Designing a minibinder for a Streptomyces nucleic acid-binding protein

The starting design is a 67-residue, three-helix minibinder that lies across a largely helical face of a nucleic acid-binding protein from Streptomyces.

Target sequence: MATTYDFPSDLLAGQEELHQVRAELTALLKRLPWSVEPLDGFSDDNGWRKVERPASPGWSADEQAEVEKLRQRERELAVFVSTHRYWSEITGADQVSARSELKRAHETPPAGTPPRDA

Starting binder: QYSRKTFEKEKKTFKEIVKELEKKGFKNKEFLENAKKEFEEFLKKEEKKEPEKAVEKIQKLKSKYFG

Predicted complex (target, then binder):
């Protein structure tokens, strides 16, 4: 095992799922109408100013439930990662570096090569 | 584009994570206080701006502190 930090596998898996849940939530929110509530469109052009707002069909109950399910899972994973006992094994100075490394572990796949020897 | 209701729910999520960490006795109190301080400063600066930008910023803030 040749890494700077030897993260437990459950911590790595939790962080990876957290990234995936956040990406899924962001994509869903961008796909859904701008307003959760149904709203009529509005347009007023008085020759000096044009004010427009598109109609929104709102979110269905299923869409609202899906968003809330993702938010609940995000909260659960964020707490799990943040409170993992691994962090009690890390000193204050190394803790900032280790948390950054964990976050990046899933964004940059582990190299197939061992770390450089000094 | 995000609604104000979406922004309010994102704020609630951040606050709930902080609350749960405090309940569990999160040991690094300075880390948590820094997160709360940055969140409060974000609210002062971004609450007056359009919700779309505010939602994206709070999502990044959650990632910065809570993975």
């Amino acid at each position: 095992m040749a890494t700077t930090y030897d993260f437990p596998s459950d911590l790595l898996a939790g962080q990876e799922e957290l990234h995936q849940v956040r990406a899924e939530l962001t994509a869903l929110l961008k796909r859904l109408p701008w307003s959760v509530e149904p709203l009529d469109g509005f347009s007023d052009d008085n020759g000096w100013r044009k004010v427009e707002r598109p109609a929104s069909p709102g979110w269905s109950a299923d869409e609202q439930a899906e968003v809330e399910k993702l938010r609940q899972r995000e909260r659960e994973l964020a707490v799990f990662v943040s409170t993992h006992r691994y962090w009690s094994e890390i000193t204050g100075a190394d803790q900032v570096s280790a948390r950054s490394e964990l976050k990046r572990a899933h964004e940059t796949p582990p190299a197939g090569t061992p770390p450089r020897d000094a | 584009q995000y609604s104000r209701k979406t922004f309010e729910k994102e704020k609630k999520t951040f606050k709930e994570i902080v609350k749960e960490l405090e309940k569990k006795g999160f040991k690094n109190k300075e880390f948590l206080e820094n997160a709360k301080k940055e969140f409060e400063e974000f609210l002062k600066k971004e609450e007056k701006k359009e919700p779309e930008k505010a939602v994206e910023k709070i999502q990044k803030l959650k990632s910065k502190y809570f993975g």

The binder's first helix runs along the target helix bearing E68, R71, R75, A78 and V79. Its N-terminus sits by the target's W34 loop, and its C-terminus reaches target Q15 and R22. All structures here, and all verdicts on whether a mutation strengthens, weakens or maintains binding, come from computation rather than measurement. Each design is built on the best so far, the baseline.

We begin with K62->Q/S63->E. Binder K62 forms a salt bridge with target E74 and a backbone hydrogen bond to R22, while S63 grazes R22 and K103. The pair is expected to hurt, and no reliable pose emerges. Losing the charge opposite E74 is a plausible cause, though S63->E could contribute.

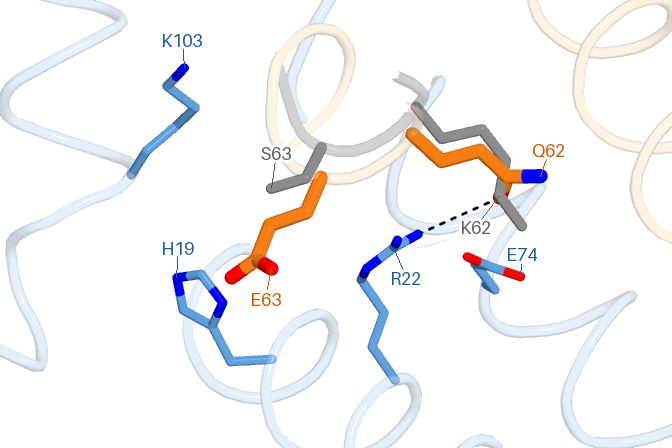
K62->Q/S63->E near target R22, E74 and K103, with old side chains gray, new ones orange and target residues blue. Here and below, any dashes link polar atoms that lie close in one sampled model; a bond that most other predictions lack is treated as absent in the text.

In E10->Y/I17->W, the original glutamate pairs with target R71 and the isoleucine rests against R75 and A78. The predicted effect is strongly negative, with the binder's placement left uncertain. Removing a salt bridge and crowding the helix contact with large rings could each be responsible.

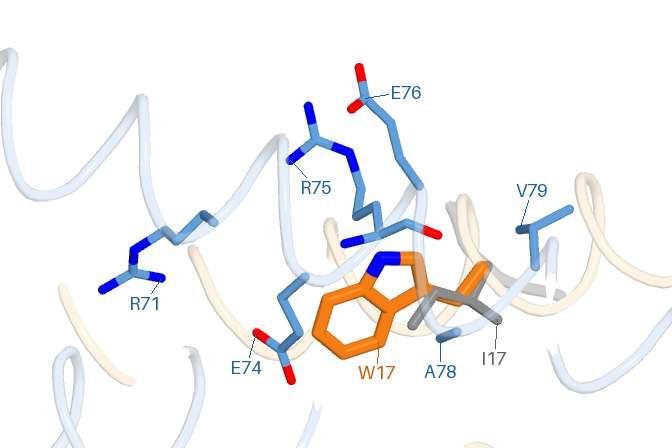
I17->W, overlaid on the baseline pose, near target R75, A78 and V79.

K62->E/F66->A changes the lysine paired with target E74 and a phenylalanine that brushes target L18, R22, A78 and S82. This design ranks far lower and has no dependable pose. A glutamate at 62 might repel E74, but its effect cannot be separated from the alanine's.

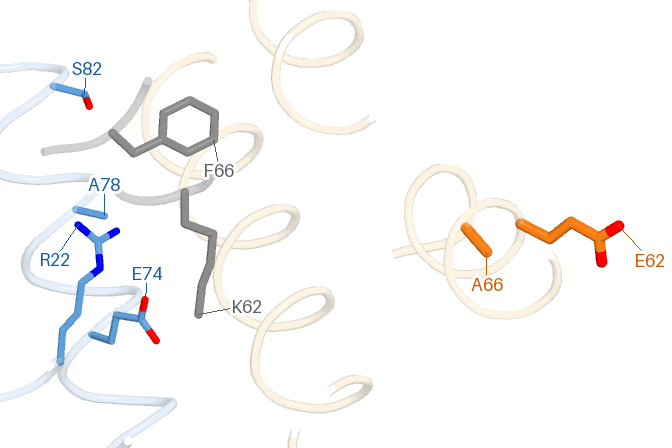
K62->E/F66->A, overlaid on the baseline pose, near target R22, E74, A78 and S82.

F66->H/G67->S alters that phenylalanine and the terminal glycine, whose backbone hydrogen-bonds to target Q15 and R22. It is computed to be very unfavorable, and its contacts cannot be trusted. Perhaps the tail needs glycine's flexibility, or a polar ring suits position 66 poorly.

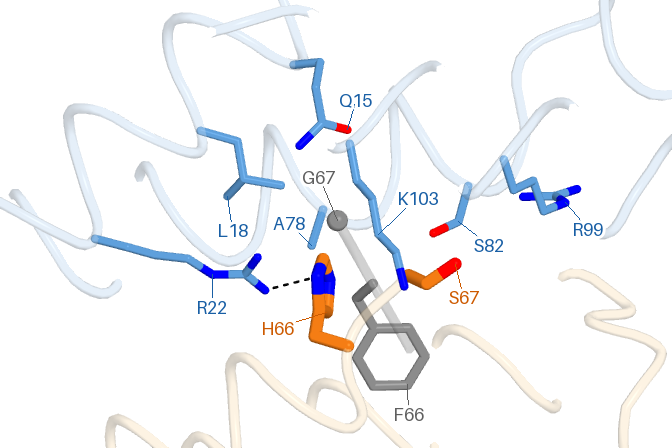
F66->H/G67->S near target Q15, L18 and R22.

F26->H replaces a loop residue lying against target S82. Predicted binding is essentially unchanged. Histidine keeps that contact and hydrogen-bonds to the S82 backbone, suggesting that either ring serves here. The baseline keeps F26.

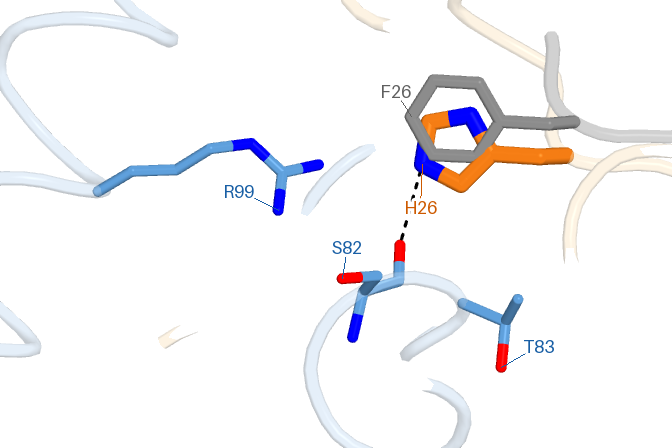
F26->H beside target S82 and T83.

Y2->W/S63->Y enlarges a tyrosine resting on target L29 and the serine near R22 and K103. The design ranks about level and is not adopted. Binder W2 only skims target W34, while Y63 leans on K103 and makes a backbone hydrogen bond to it, so a loss and a gain may cancel.

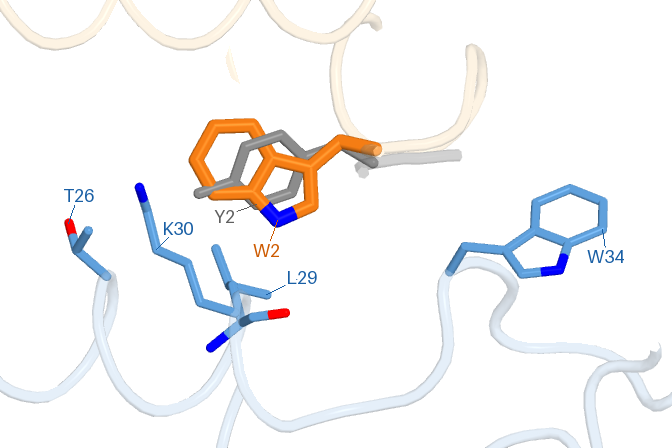
Y2->W near target L29, K30 and W34.

With K62->Y/F66->Y, tyrosines replace both the partner of target E74 and the ring loosely touching L18 and R22. The result underperforms badly in silico, without a credible pose. Each K62 substitution has removed the positive charge and ranked lower, which implicates the salt bridge, although a second mutation was always present.

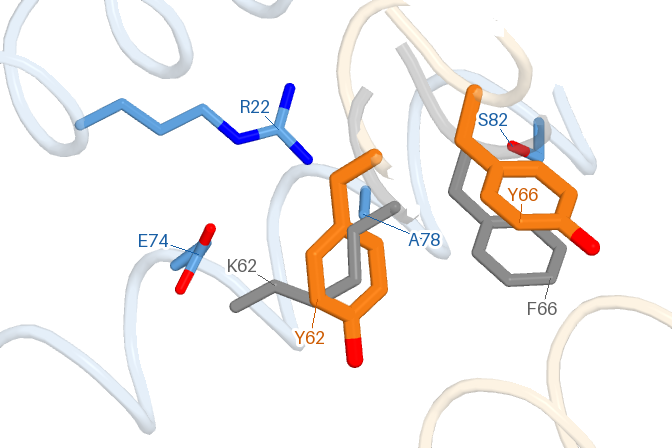
K62->Y/F66->Y near target R22, E74, A78 and S82.

K9->M changes a first-helix lysine that touches target R71 and forms a salt bridge with E68. The mutation is expected to help and becomes the baseline. Methionine settles against target W59, V67 and R71, and this greasy patch probably rewards a flexible nonpolar chain more than E68 rewards a charge. Nearby, target R71 gives up its salt bridge to binder E10, pairs with E16 and hydrogen-bonds to T13.

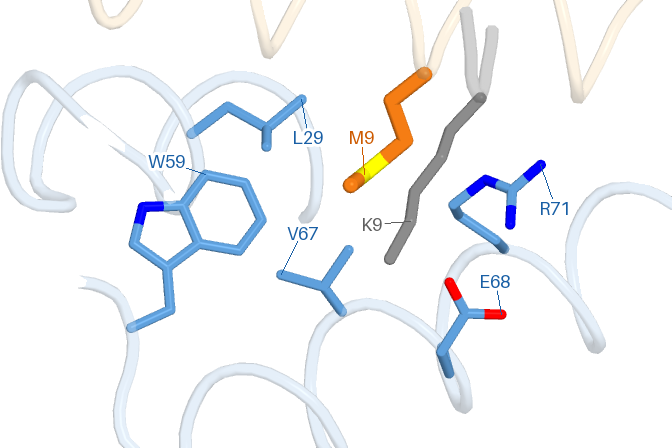
K9->M among target W59, V67, E68 and R71.

F66->G removes the ring that lightly touches target L18, R22, A78 and S82. The predicted effect is neutral, and the baseline stands. The glycine backbone hydrogen-bonds to R22. Since the ring seems dispensable here, suspicion in the earlier F66 designs shifts toward the mutations at 62 and 67.

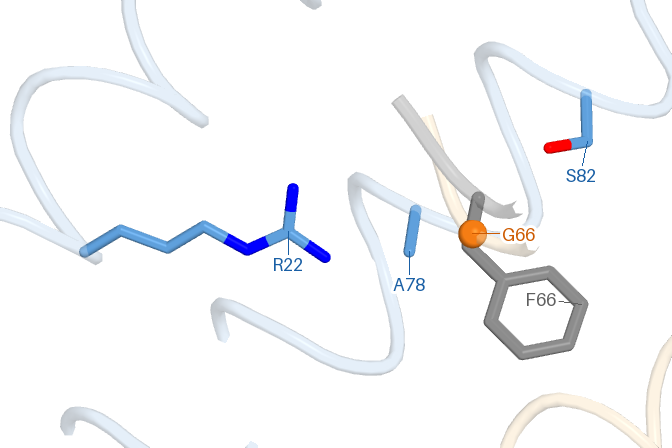
F66->G near target R22, A78 and S82.

Next is Y2->W/Q59->S. In this baseline, binder Y2 contacts target L29, K30 and W34, and binder Q59 hydrogen-bonds to T26. Computed binding stays much the same, so neither change is kept. Binder W2 rests on K30 and S59 has no lasting contact, hinting that the lost interactions are modest or compensated.

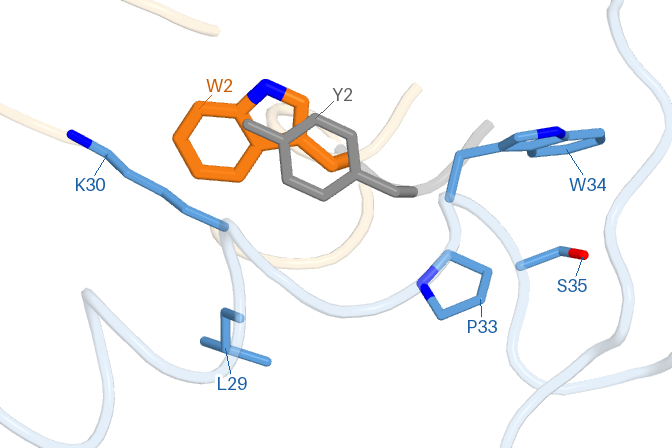
Y2->W near target L29, K30 and W34.

T13->V swaps the threonine hydrogen-bonded to target R71 for a nonpolar residue of similar shape. It ranks lower. Valine still touches R71 but has no hydroxyl to accept the arginine's hydrogen bond, which likely explains the drop.

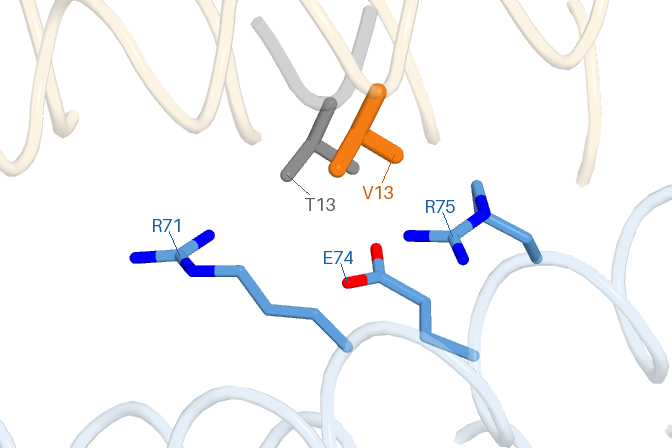
T13->V beside target R71, E74 and R75.

K5->A/E40->N changes a lysine now lying against target V36 and a second-helix glutamate with no stable target contact. The pair outperforms the baseline in silico and replaces it. Binder A5 tucks against target S35 and W59 and forms a backbone-to-backbone hydrogen bond with W34, while N40 stays clear of the target. A small side chain may let the helix nestle into this loop, though neither mutation is tested alone.

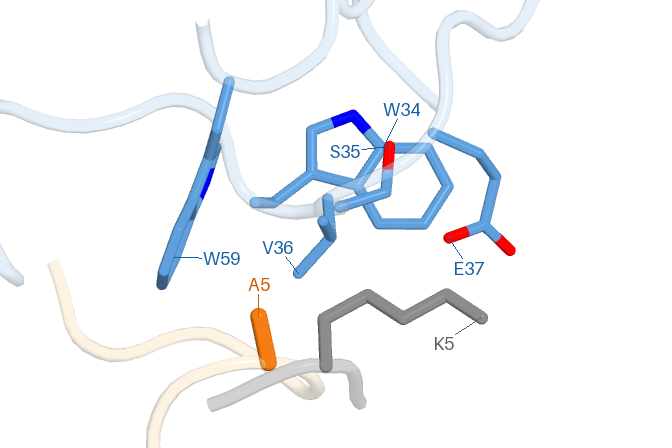
K5->A by target W34, S35, V36 and W59.

Y65->I replaces a tyrosine with only glancing contact to target S82 and R99. The computed ranking hardly moves, and Y65 stays. Isoleucine makes no persistent contact, so this position probably contributes little to the interface.

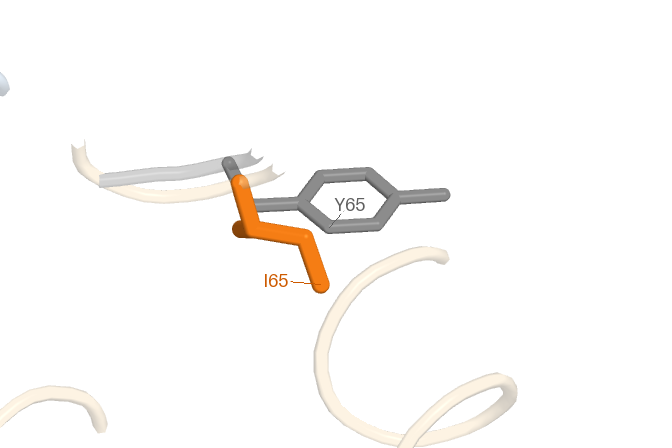
Y65->I, with no target residue close enough to be drawn.

In E20->R/N28->Q, the glutamate sits against target V79 and the asparagine just reaches Q95. The predicted effect is negligible, and the pair is set aside. Binder R20 retains V79 but brings positive charge near target R75, while Q28 contacts and hydrogen-bonds to Q95. These effects may offset each other, or both be small.

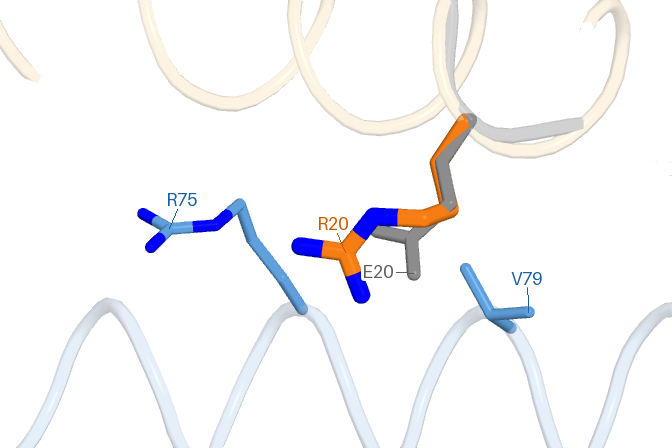
E20->R near target R75 and V79.

E20->Q removes the charge from that same neighbor of target V79. It ranks alongside the baseline, which keeps E20. Glutamate, arginine and glutamine all touch V79, suggesting that the side chain's carbon stem matters more than its tip.

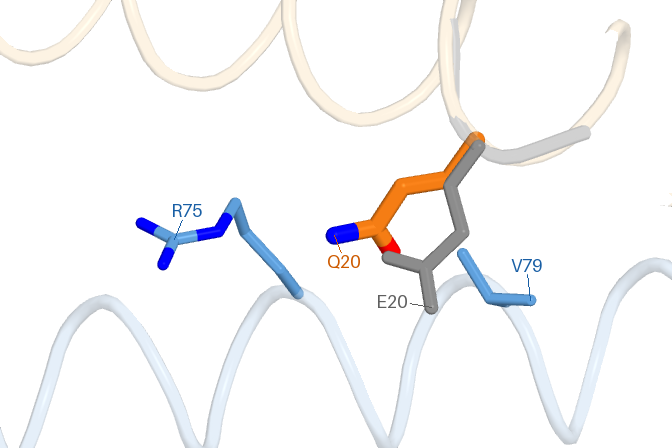
E20->Q near target R75 and V79.

T6->A/F66->L changes a threonine resting on target L29 and the phenylalanine at the fringe of L18, R22, A78 and S82. The combination is computed to be favorable and is carried forward. Binder A6 keeps the L29 contact, the L66 backbone hydrogen-bonds to target R22, and the K64 backbone gains a hydrogen bond to target K103. Glycine at 66 also bonded to R22 without a predicted gain, so that bond alone is an unlikely explanation. Alanine may stabilize the first helix or leucine may seat the tail better, but the credit cannot be assigned.

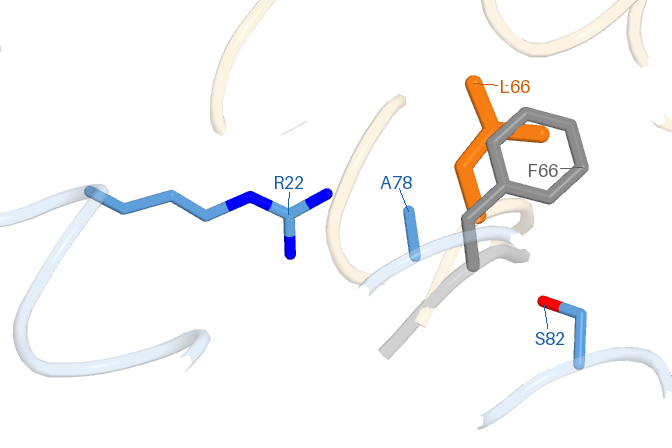
F66->L near target R22, A78 and S82.

That design is the best overall. It carries K5->A/T6->A/K9->M/E40->N/F66->L, has a confidently modelled interface and ranks far above the start.

Final binder: QYSRAAFEMEKKTFKEIVKELEKKGFKNKEFLENAKKEFNEFLKKEEKKEPEKAVEKIQKLKSKYLG

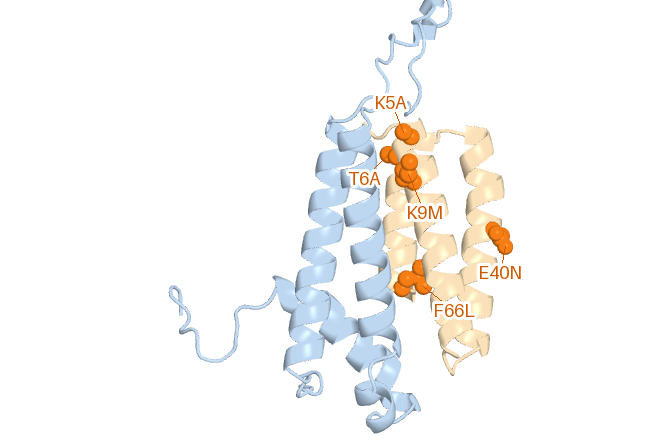
The final complex, with the target pale blue, the binder pale orange and side chains that differ from the start as orange spheres.

For this target, the predictions favor a first helix that begins with compact, nonpolar contacts. Methionine at binder position 9, against target W59 and R71, is the best-supported gain. Alanines at 5 and 6 suit the target's W34 loop and L29, though each arrived with another mutation. Further along, the modelled interface uses a hydrogen-bond acceptor at 13 for target R71, an acid at 16 for R71 and R75, and aliphatic residues at 17 and 21 against A78, V79 and S82. At the C-terminus, the predictions favor keeping lysine at 62 opposite target E74, with leucine at 66 and glycine at 67 offering their backbones to R22. Binder positions 2, 20, 26 and 65 appear tolerant of the substitutions tried. The changes to avoid, by these calculations, are losing the hydroxyl at 13 and, on evidence from paired mutations only, removing the positive charge at 62, replacing G67, or putting bulky aromatics at 10 and 17.